# Reading an Acidic Helical Surface: Edits to a Minibinder Against a DUF3240 Domain-Containing Protein

The target is a bacterial DUF3240 domain-containing protein.

Target sequence: MSTEQLLVLIAQNDIKDDIVDTLIELEFLSGFSLGNICGFSREHSHFNIKEQVEGYREFCKFEIMHPAAQQAALLTALALVCKHNPCRYWIMPIYQNGTLS

Starting minibinder, the first baseline: GLIVDVEVPAGPPINPVYIPDPDDPDLYIRVSARPDSDNPGAYKVFAHHFERDENGRFHIVEGPDIEPEPVSVRPDPDDPDVVIVTVRVEILN

Modelled complex:
């Protein structure tokens, strides 16, 4: 088992840049990846017009590899950034990681 | 709440400004700005509470809600490739 683990964070696009700025300042992170995703929700009352017609909502997905010892520091920083924009997250173990060259 | 205007160089790269709290020398508000990719010509602004630790490093902390708003933009007179955003920062209770 690696000493690193993967935090997956699903965030609204409104706070994407704020999350990026926060993550860049965390010195224990070597990096992260970011992608666009779409998700379906039964609650359409908070969707914009496009989302209400299509039945899904656009989000950004962060994949944040980090040392397990730094989980609390990472979650604390993310919780503060997401204070008014609750974001779902989960953490997955990493079997093995490295750099191929 | 408290209202202050601050001039922030727009990113990227990240160029935040730290505003000291007048009542607590260890507390700051970090303010940053970026172009809004969804609205060309507009800027997104962010503000969070930070604490400077004994080693001089900044870390994000809990605090009252902050409402940042971009109020004007201009080119940096010393670097025409840099945009300066004036951000109005209101601390709510």
């Amino acid at each position: 088992m690696s000493t690193e683990q993967l935090l997956v964070l699903i965030a609204q696009n409104d706070i994407k840049d704020d999350i990026v700025d926060t993550l860049i300042e965390l010195e224990f992170l070597s990096g992260f990846s970011l992608g666009n995703i779409c998700g379906f929700s039964r609650e359409h009352s908070h969707f914009n017009i496009k989302e209400q017609v299509e039945g899904y909502r656009e989000f950004c997905k962060f994949e944040i590899m980090h040392p397990a010892a730094q989980q609390a520091a990472l979650l604390t920083a993310l919780a503060l950034v997401c204070k008014h924009n609750p974001c779902r997250y989960w953490i997955m173990p990493i079997y093995q990681n490295g750099t191929l060259s | 709440g408290l209202i202050v205007d601050v001039e922030v160089p727009a990113g990227p790269p990240i160029n935040p400004v730290y505003i000291p709290d007048p009542d607590d020398p260890d507390l700051y508000i970090r303010v940053s700005a970026r172009p809004d990719s969804d609205n060309p010509g507009a800027y997104k602004v962010f503000a969070h509470h930070f604490e400077r630790d004994e080693n001089g490093r900044f870390h994000i902390v809990e605090g009252p809600d902050i409402e940042p708003e971009p109020v004007s933009v201009r080119p940096d007179p010393d670097d025409p490739d840099v945009v300066i955003v004036t951000v109005r920062v209101e601390i709510l209770n």

No binding was measured for this document: every structure, contact and effect described here is a computed prediction.

## R30→N

This edit replaced a strand arginine of the binder with asparagine, and predicted affinity was lower than the baseline's. R30 had packed against the target's E25 and formed a salt bridge with it. With N30, the model found no reliable placement for the binder. Asparagine is shorter and uncharged, so the likely cost was the attraction to E25. The baseline stayed as it was.

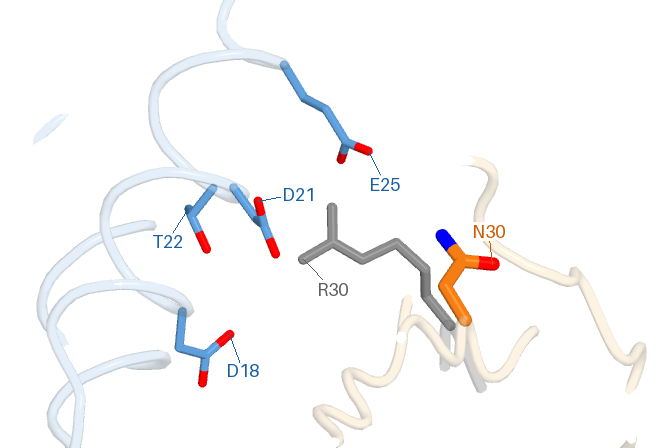
R30→N laid onto the earlier pose, with the old side chain in gray, the new one in orange and target residues D18, D21, T22 and E25 in blue. These views use one predicted model apiece and draw its polar contacts as dashes; some don't hold up in repeat predictions, and the text doesn't count them.

## D65→F

Here a loop aspartate of the binder became phenylalanine, and the modelled interface deteriorated. D65 had paired with the target's K83 in a salt bridge and hydrogen-bonded to H84. The variant gave no trustworthy pose, so any new contacts of F65 are unknown. A neutral aromatic ring cannot replace the negative charge facing K83, which probably mattered. The baseline was kept.

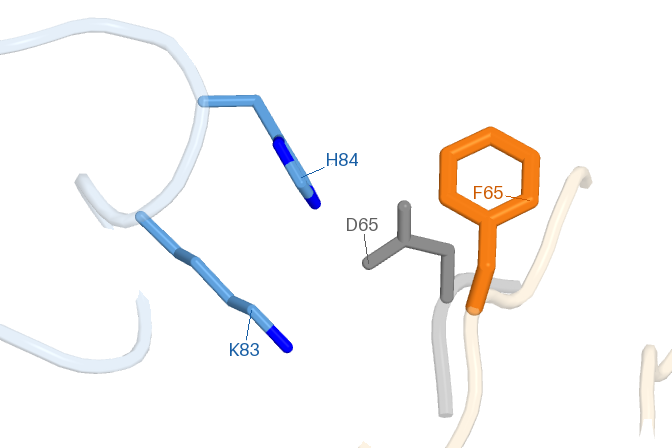
D65→F laid onto the earlier pose, near target residues K83 and H84.

## R30→L

The same strand position was edited again, this time to leucine, and the change is expected to reduce affinity. The baseline's R30 still held its salt bridge and packing with the target's E25; L30 came with no dependable pose. Leucine has bulk but no charge, which suggests that bulk alone does not serve beside this glutamate. The baseline did not change.

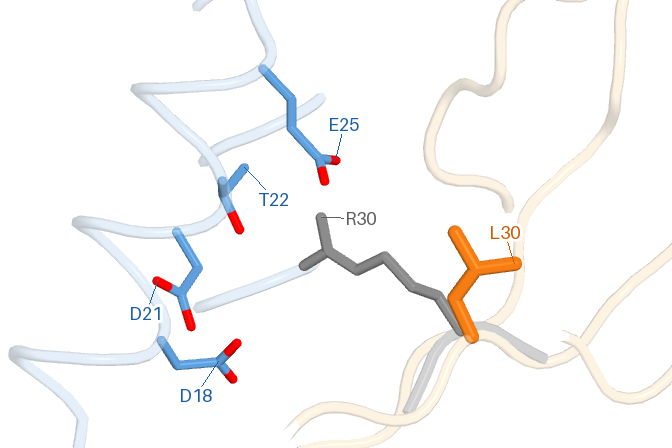
R30→L laid onto the earlier pose, with target residues D18, D21, T22 and E25.

## I14→V/H48→Q/D65→E

Three binder positions changed together: I14 in a loop, H48 in a strand and D65 in a loop. Predicted affinity decreased. Before the edits, I14 packed on the target's D21, H48 packed on and hydrogen-bonded to D18, and D65 engaged K83 and H84. The variant could not be placed with confidence. All three replacements are fairly conservative, and the contacts do not show which one did the harm. The baseline remained.

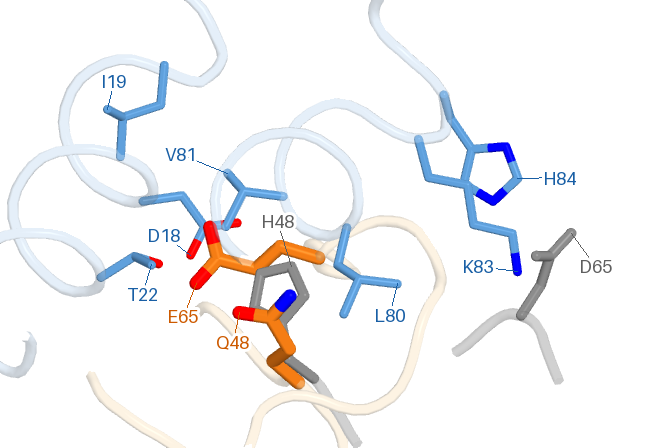
H48→Q and D65→E laid onto the earlier pose, near target residues including D18, V81, K83 and H84.

## R34→Q/I60→V/E62→F

This variant edited two strand residues, R34 and I60, and the loop residue E62; its predicted affinity was lower. In the baseline, R34 packed on the target's D17 and formed a salt bridge with D21, I60 packed on A77 and L80, and E62 packed on L80 while pairing with K83. No convincing pose emerged for the variant. Two charged partners and some nonpolar bulk were removed at once, a plausible combined cost that cannot be divided among the edits. The baseline held.

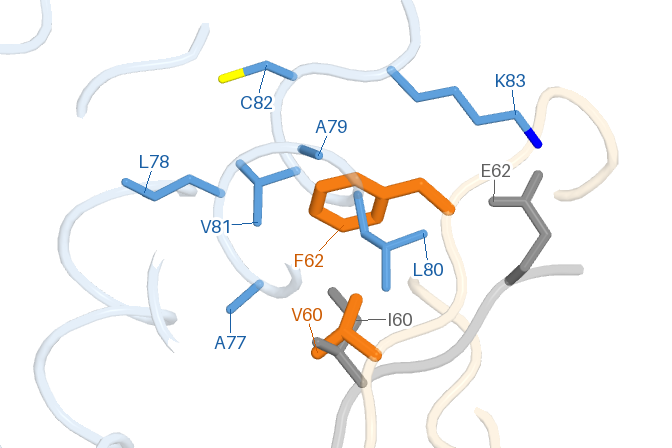
I60→V and E62→F laid onto the earlier pose, near target residues including A77, L80 and K83.

## F46→M

A strand phenylalanine of the binder became methionine, and the modelled interface worsened. F46 had packed on the target's D17 and D18, while M46 left the binder without a confident position. Both side chains are nonpolar, so the loss of the aromatic ring is the likelier reason. The baseline was unchanged.

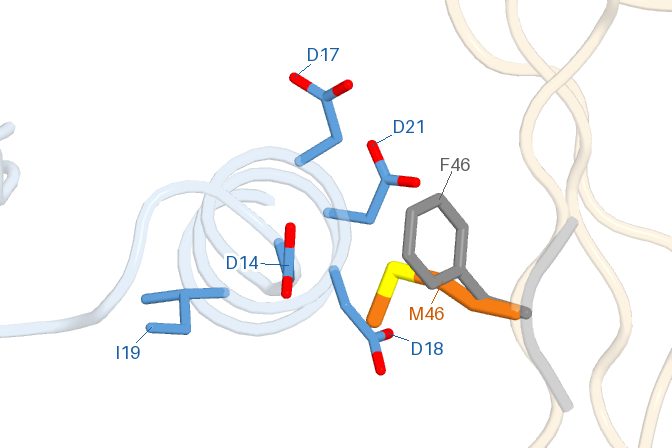
F46→M laid onto the earlier pose, near target residues D14, D17, D18 and D21.

## P35→L/S37→N/F46→H

These edits fell on strand residue P35, loop residue S37 and strand residue F46, and together they are expected to enhance affinity. The binder shifted on the target. F46 had packed on D17 and D18; H46 instead packed on D14 and I15 and hydrogen-bonded to N85. I14 gained packing on D17 and D18 and a hydrogen bond from its backbone to D17, while R30 lost its contacts with E25 and R34 its packing on D17. Positions 35 and 37 had no steady target contact before or after. Histidine's polar ring may suit this acidic patch, but the three edits were not separated. This variant became the new baseline.

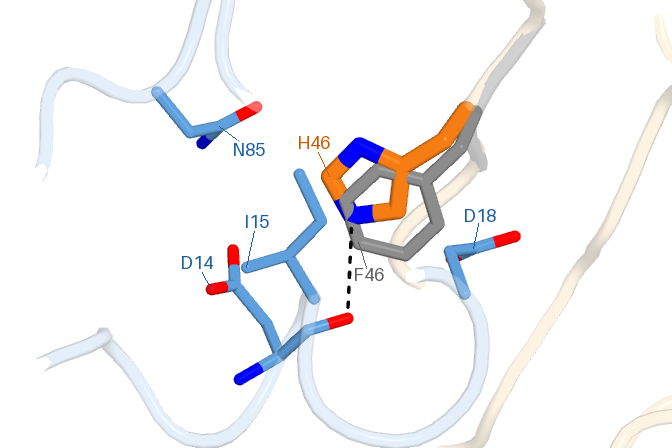
F46→H in the new pose with the old binder laid onto it, near target residues D14, I15, D18 and N85.

## R57→K

One positive strand residue of the binder replaced another, and predicted affinity was lower. In the new baseline, the binder's R57 formed salt bridges with the target's E25 and E27 and packed on E27. K57 yielded no reliable pose. Lysine keeps the charge, so charge alone appears insufficient here; arginine's larger, flatter charged group may be what serves two glutamates. The baseline stood.

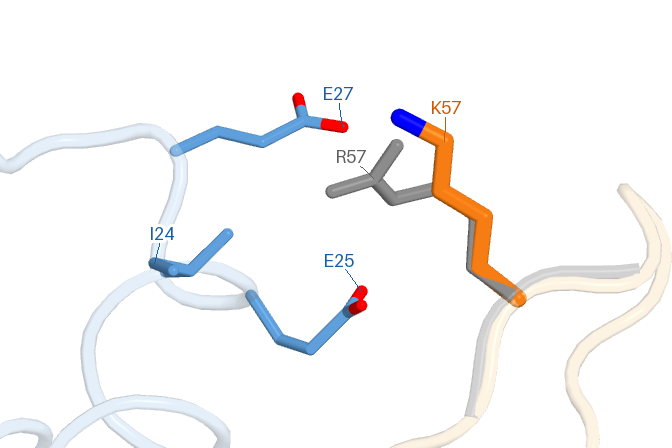
R57→K laid onto the earlier pose, near target residues I24, E25 and E27.

## S32→T/H46→F/I60→R

Three strand residues of the binder changed at once, and predicted affinity was much lower. S32 had hydrogen-bonded to the target's D18, H46 had engaged D14, I15 and N85, and I60 had packed on A77, L80 and V81. The altered binder had no believable placement. Putting a charged arginine against that nonpolar trio is a likely problem, though the other edits may have contributed. The baseline was retained.

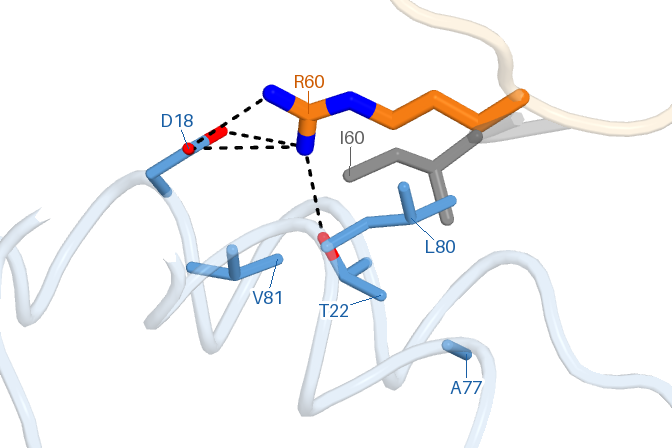
I60→R near target residues D18, T22, A77, L80 and V81.

## P13→E/R57→L/I60→A

This variant changed loop residue P13 and strand residues R57 and I60, and the modelled interface deteriorated severely. P13 had made only slight contact with the target's D17, whereas the binder's R57 paired with E25 and E27 and I60 covered A77, L80 and V81. None of the replacements could be confidently positioned. The edits removed a positive charge beside glutamates, trimmed a nonpolar contact and added an acid near D17, all plausibly unfavorable. The baseline carried on.

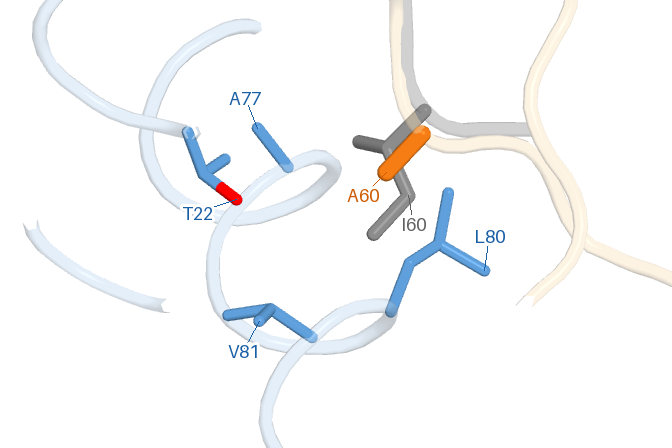
I60→A laid onto the earlier pose, near target residues T22, A77, L80 and V81.

## I66→L

Swapping one nonpolar strand residue of the binder for another left predicted affinity essentially level with the baseline. Both I66 and L66 only grazed the target's H84. The backbone hydrogen bond from I14 to D17 disappeared, with no clear effect on the outcome. A position so lightly engaged probably has little influence. The edit was not carried forward.

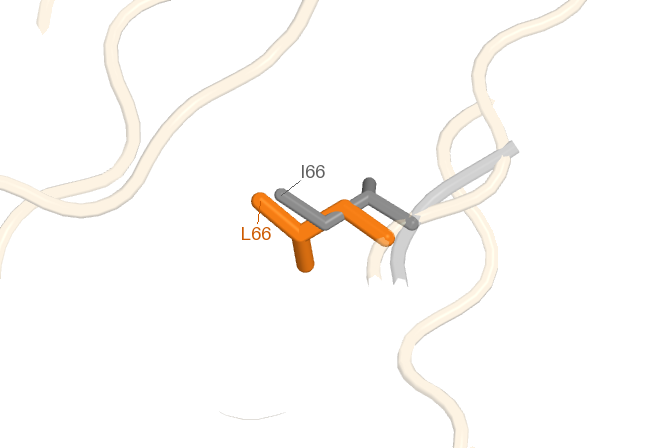
I66→L, with no target residue close enough to be drawn.

## R34→A

A strand arginine of the binder was cut back to alanine, and predicted affinity was higher. R34 had formed a salt bridge with the target's D17, packed on D14 and hydrogen-bonded to the backbone of N13; A34 kept only a light touch on D14. Elsewhere, the binder's D38 exchanged a hydrogen bond to N48 for a salt bridge with the target's R57, I60 added packing on T22, and H46 lost its packing on D14. The new salt bridge may compensate in part, but the contacts do not fully explain the gain. A34 joined the baseline.

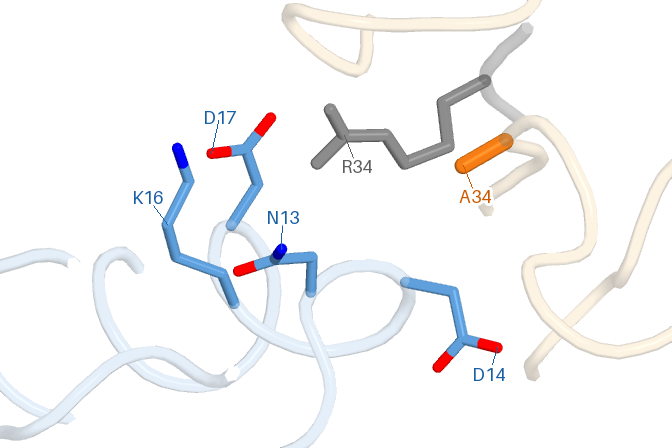
R34→A near target residues N13, D14, K16 and D17.

## P16→L

A strand proline of the binder became leucine, and the modelled interface improved greatly. P16 had lightly touched the target's D21; L16 packed on both D17 and D21. Nearby, N15 gained a hydrogen bond to D17, Y18 one to D21, and R30 one to the backbone of D18, while I14 lost its packing on D17 and D18. Leucine's longer side chain probably accounts for the extra packing, and the new hydrogen bonds accompany it. This variant became the baseline.

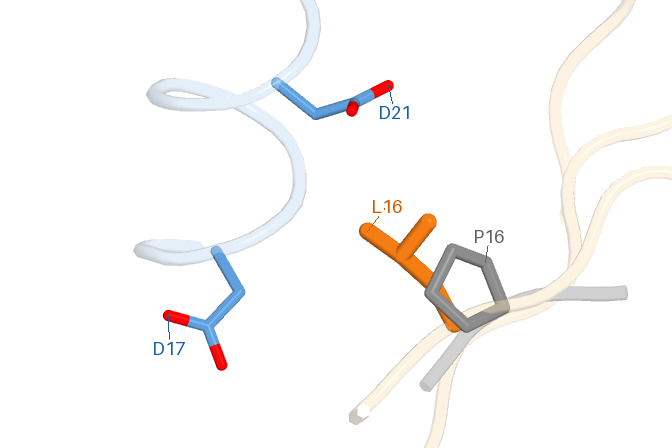
P16→L near target residues D17 and D21.

## N15→D/L16→I/S32→N

Loop residue N15 and strand residues L16 and S32 changed together, and predicted affinity was far lower. N15 had packed on and hydrogen-bonded to the target's D17, but D15 had no lasting contact. I16 kept only a slight touch on D21, losing L16's packing on D17 and D21. N32 added contacts with D17 and D21 while retaining the hydrogen bond to D18, yet Y18's hydrogen bond to D21 vanished. An acidic side chain at 15 probably repels D17, though the edits' effects remain entangled. The baseline was kept.

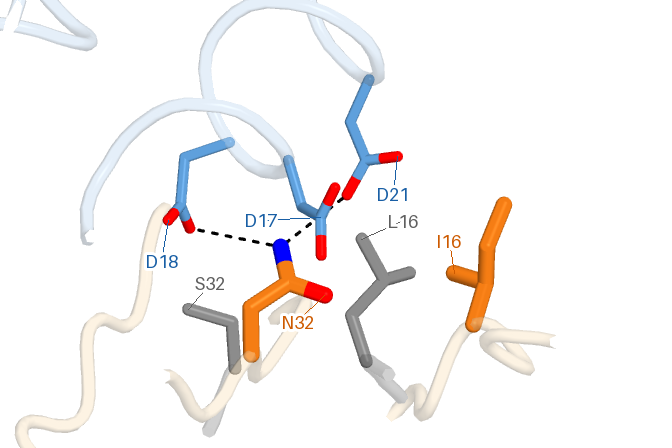
L16→I and S32→N near target residues D17, D18 and D21.

## H48→F

A strand histidine of the binder became phenylalanine, and the edit is expected to reduce affinity sharply. Both side chains packed on the target's D18 and V81, but F48 lost H48's hydrogen bond to the backbone of V81. Away from the edit, N15 lost its hydrogen bond to D17 and R30 its bond to T22, while the binder's D36 and D53 came near the like-charged D14 and E27. Phenylalanine's nonpolar ring cannot replace the hydrogen bond, a likely part of the cost. The baseline did not move.

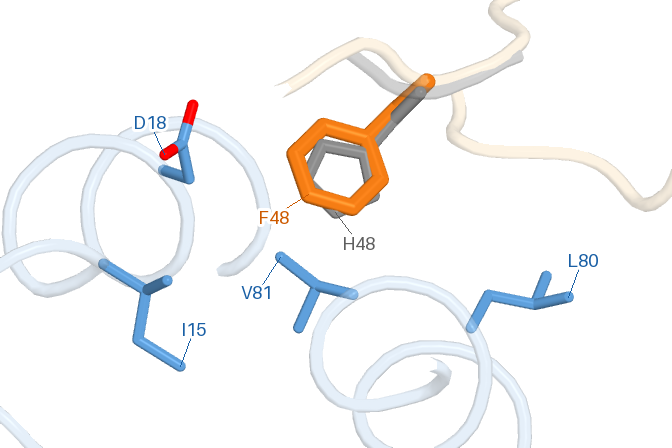
H48→F near target residues I15, D18, L80 and V81.

## N15→Q/Y18→H/D38→L

Loop residues N15 and D38 and strand residue Y18 were edited together, and predicted affinity fell steeply. N15 had engaged the target's D17, Y18 had packed on and hydrogen-bonded to D21, and D38 had formed a salt bridge with the target's R57 despite lying near the like-charged E51. The variant's pose was too uncertain to interpret. Leucine cannot form that salt bridge, one plausible loss among three changes. The baseline remained in place.

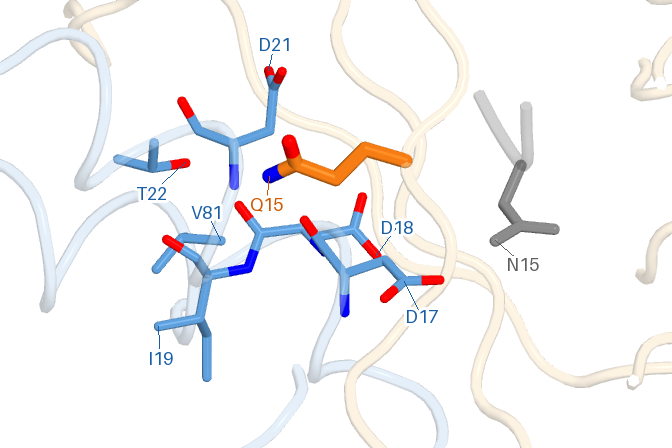
N15→Q laid onto the earlier pose, near target residues including D17, D18 and D21.

## H46→L/R57→K/I60→R

Three strand residues of the binder changed, and the modelled interface became far worse. H46 had hydrogen-bonded to D14 and N85 and packed on D14, I15 and D18; the binder's R57 had paired with E25 and E27; I60 had packed on T22, A77, L80 and V81. No firm pose survived. L46 lacks histidine's polarity and R60 brings charge to a largely nonpolar site, so both are plausible contributors. The baseline was unaltered.

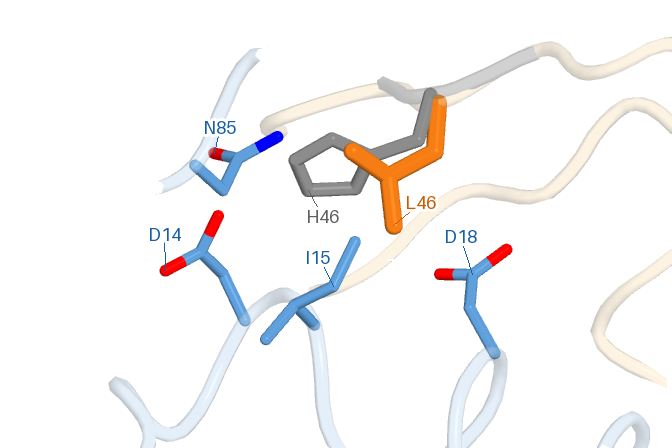
H46→L laid onto the earlier pose, near target residues D14, I15, D18 and N85.

## L16→H/N37→S/G63→E

Strand residue L16 and loop residues N37 and G63 were edited, and predicted affinity was much lower. H16 only brushed the target's D21, where L16 had packed on D17 and D21. S37 gained a backbone hydrogen bond to D14, but E63 held no steady contact, although G63 had lightly touched K83. Y18 lost its hydrogen bond to D21, and R30 lost those to T22 and the backbone of D18. Reduced nonpolar packing at 16 may be part of the cost, but the edits were not isolated. The baseline therefore stood as the best design overall.

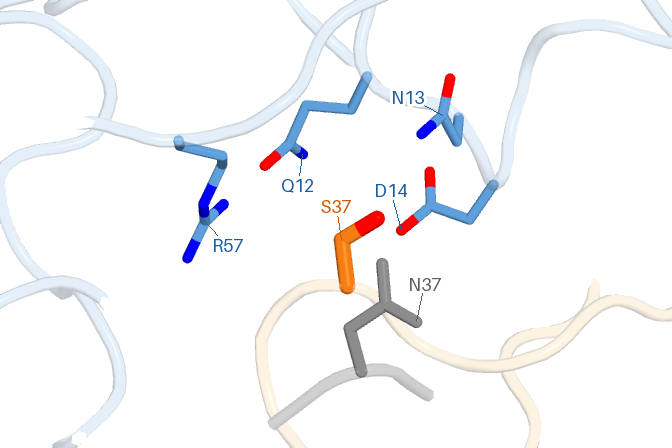
N37→S in the new pose with the old binder laid onto it, near target residues Q12, N13, D14 and R57.

## The Best Design

The best design carries P16→L, R34→A, P35→L, S37→N and F46→H, and its predicted affinity is far higher than the starting design's.

Final sequence: GLIVDVEVPAGPPINLVYIPDPDDPDLYIRVSAALDNDNPGAYKVHAHHFERDENGRFHIVEGPDIEPEPVSVRPDPDDPDVVIVTVRVEILN

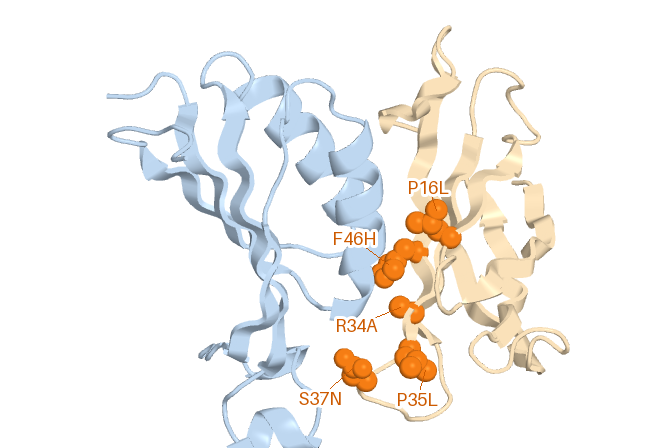
The whole final complex, with the target in pale blue, the binder in pale orange and side chains that differ from the start as orange spheres.

## What This Target Wants From a Binder

The predictions favor a binder that answers the target's acidic helix with selected positive and polar groups, plus well-placed nonpolar packing. Arginine suits position 30: both neutral replacements lowered predicted affinity, and in the final model R30 reaches D18, D21 and T22. Arginine is also favored at 57, beside E25 and E27, where even lysine did worse. More positive charge is not always better, however, since alanine outperformed arginine at 34.

Leucine is the best residue seen at 16, packing on D17 and D21; isoleucine and histidine did worse there, but only alongside other edits. Position 60 seems to need isoleucine's nonpolar bulk against T22, A77, L80 and V81, with the same caution about combined edits.

Histidine is favored at 46, near D14 and N85, although its gain arrived with two other changes. At 48 the evidence is cleaner: histidine, with its hydrogen bond to V81's backbone, outperformed phenylalanine. N15 and Y18 supply polar contacts to D17 and D21, but were tested only in groups.

Acidic residues belong opposite the target's basic ones: D65 near K83, and probably D38 near the target's R57. Avoid placing acids by D14, D17 or D21, stripping charge from 30, 57 or 65, or putting charge at 60.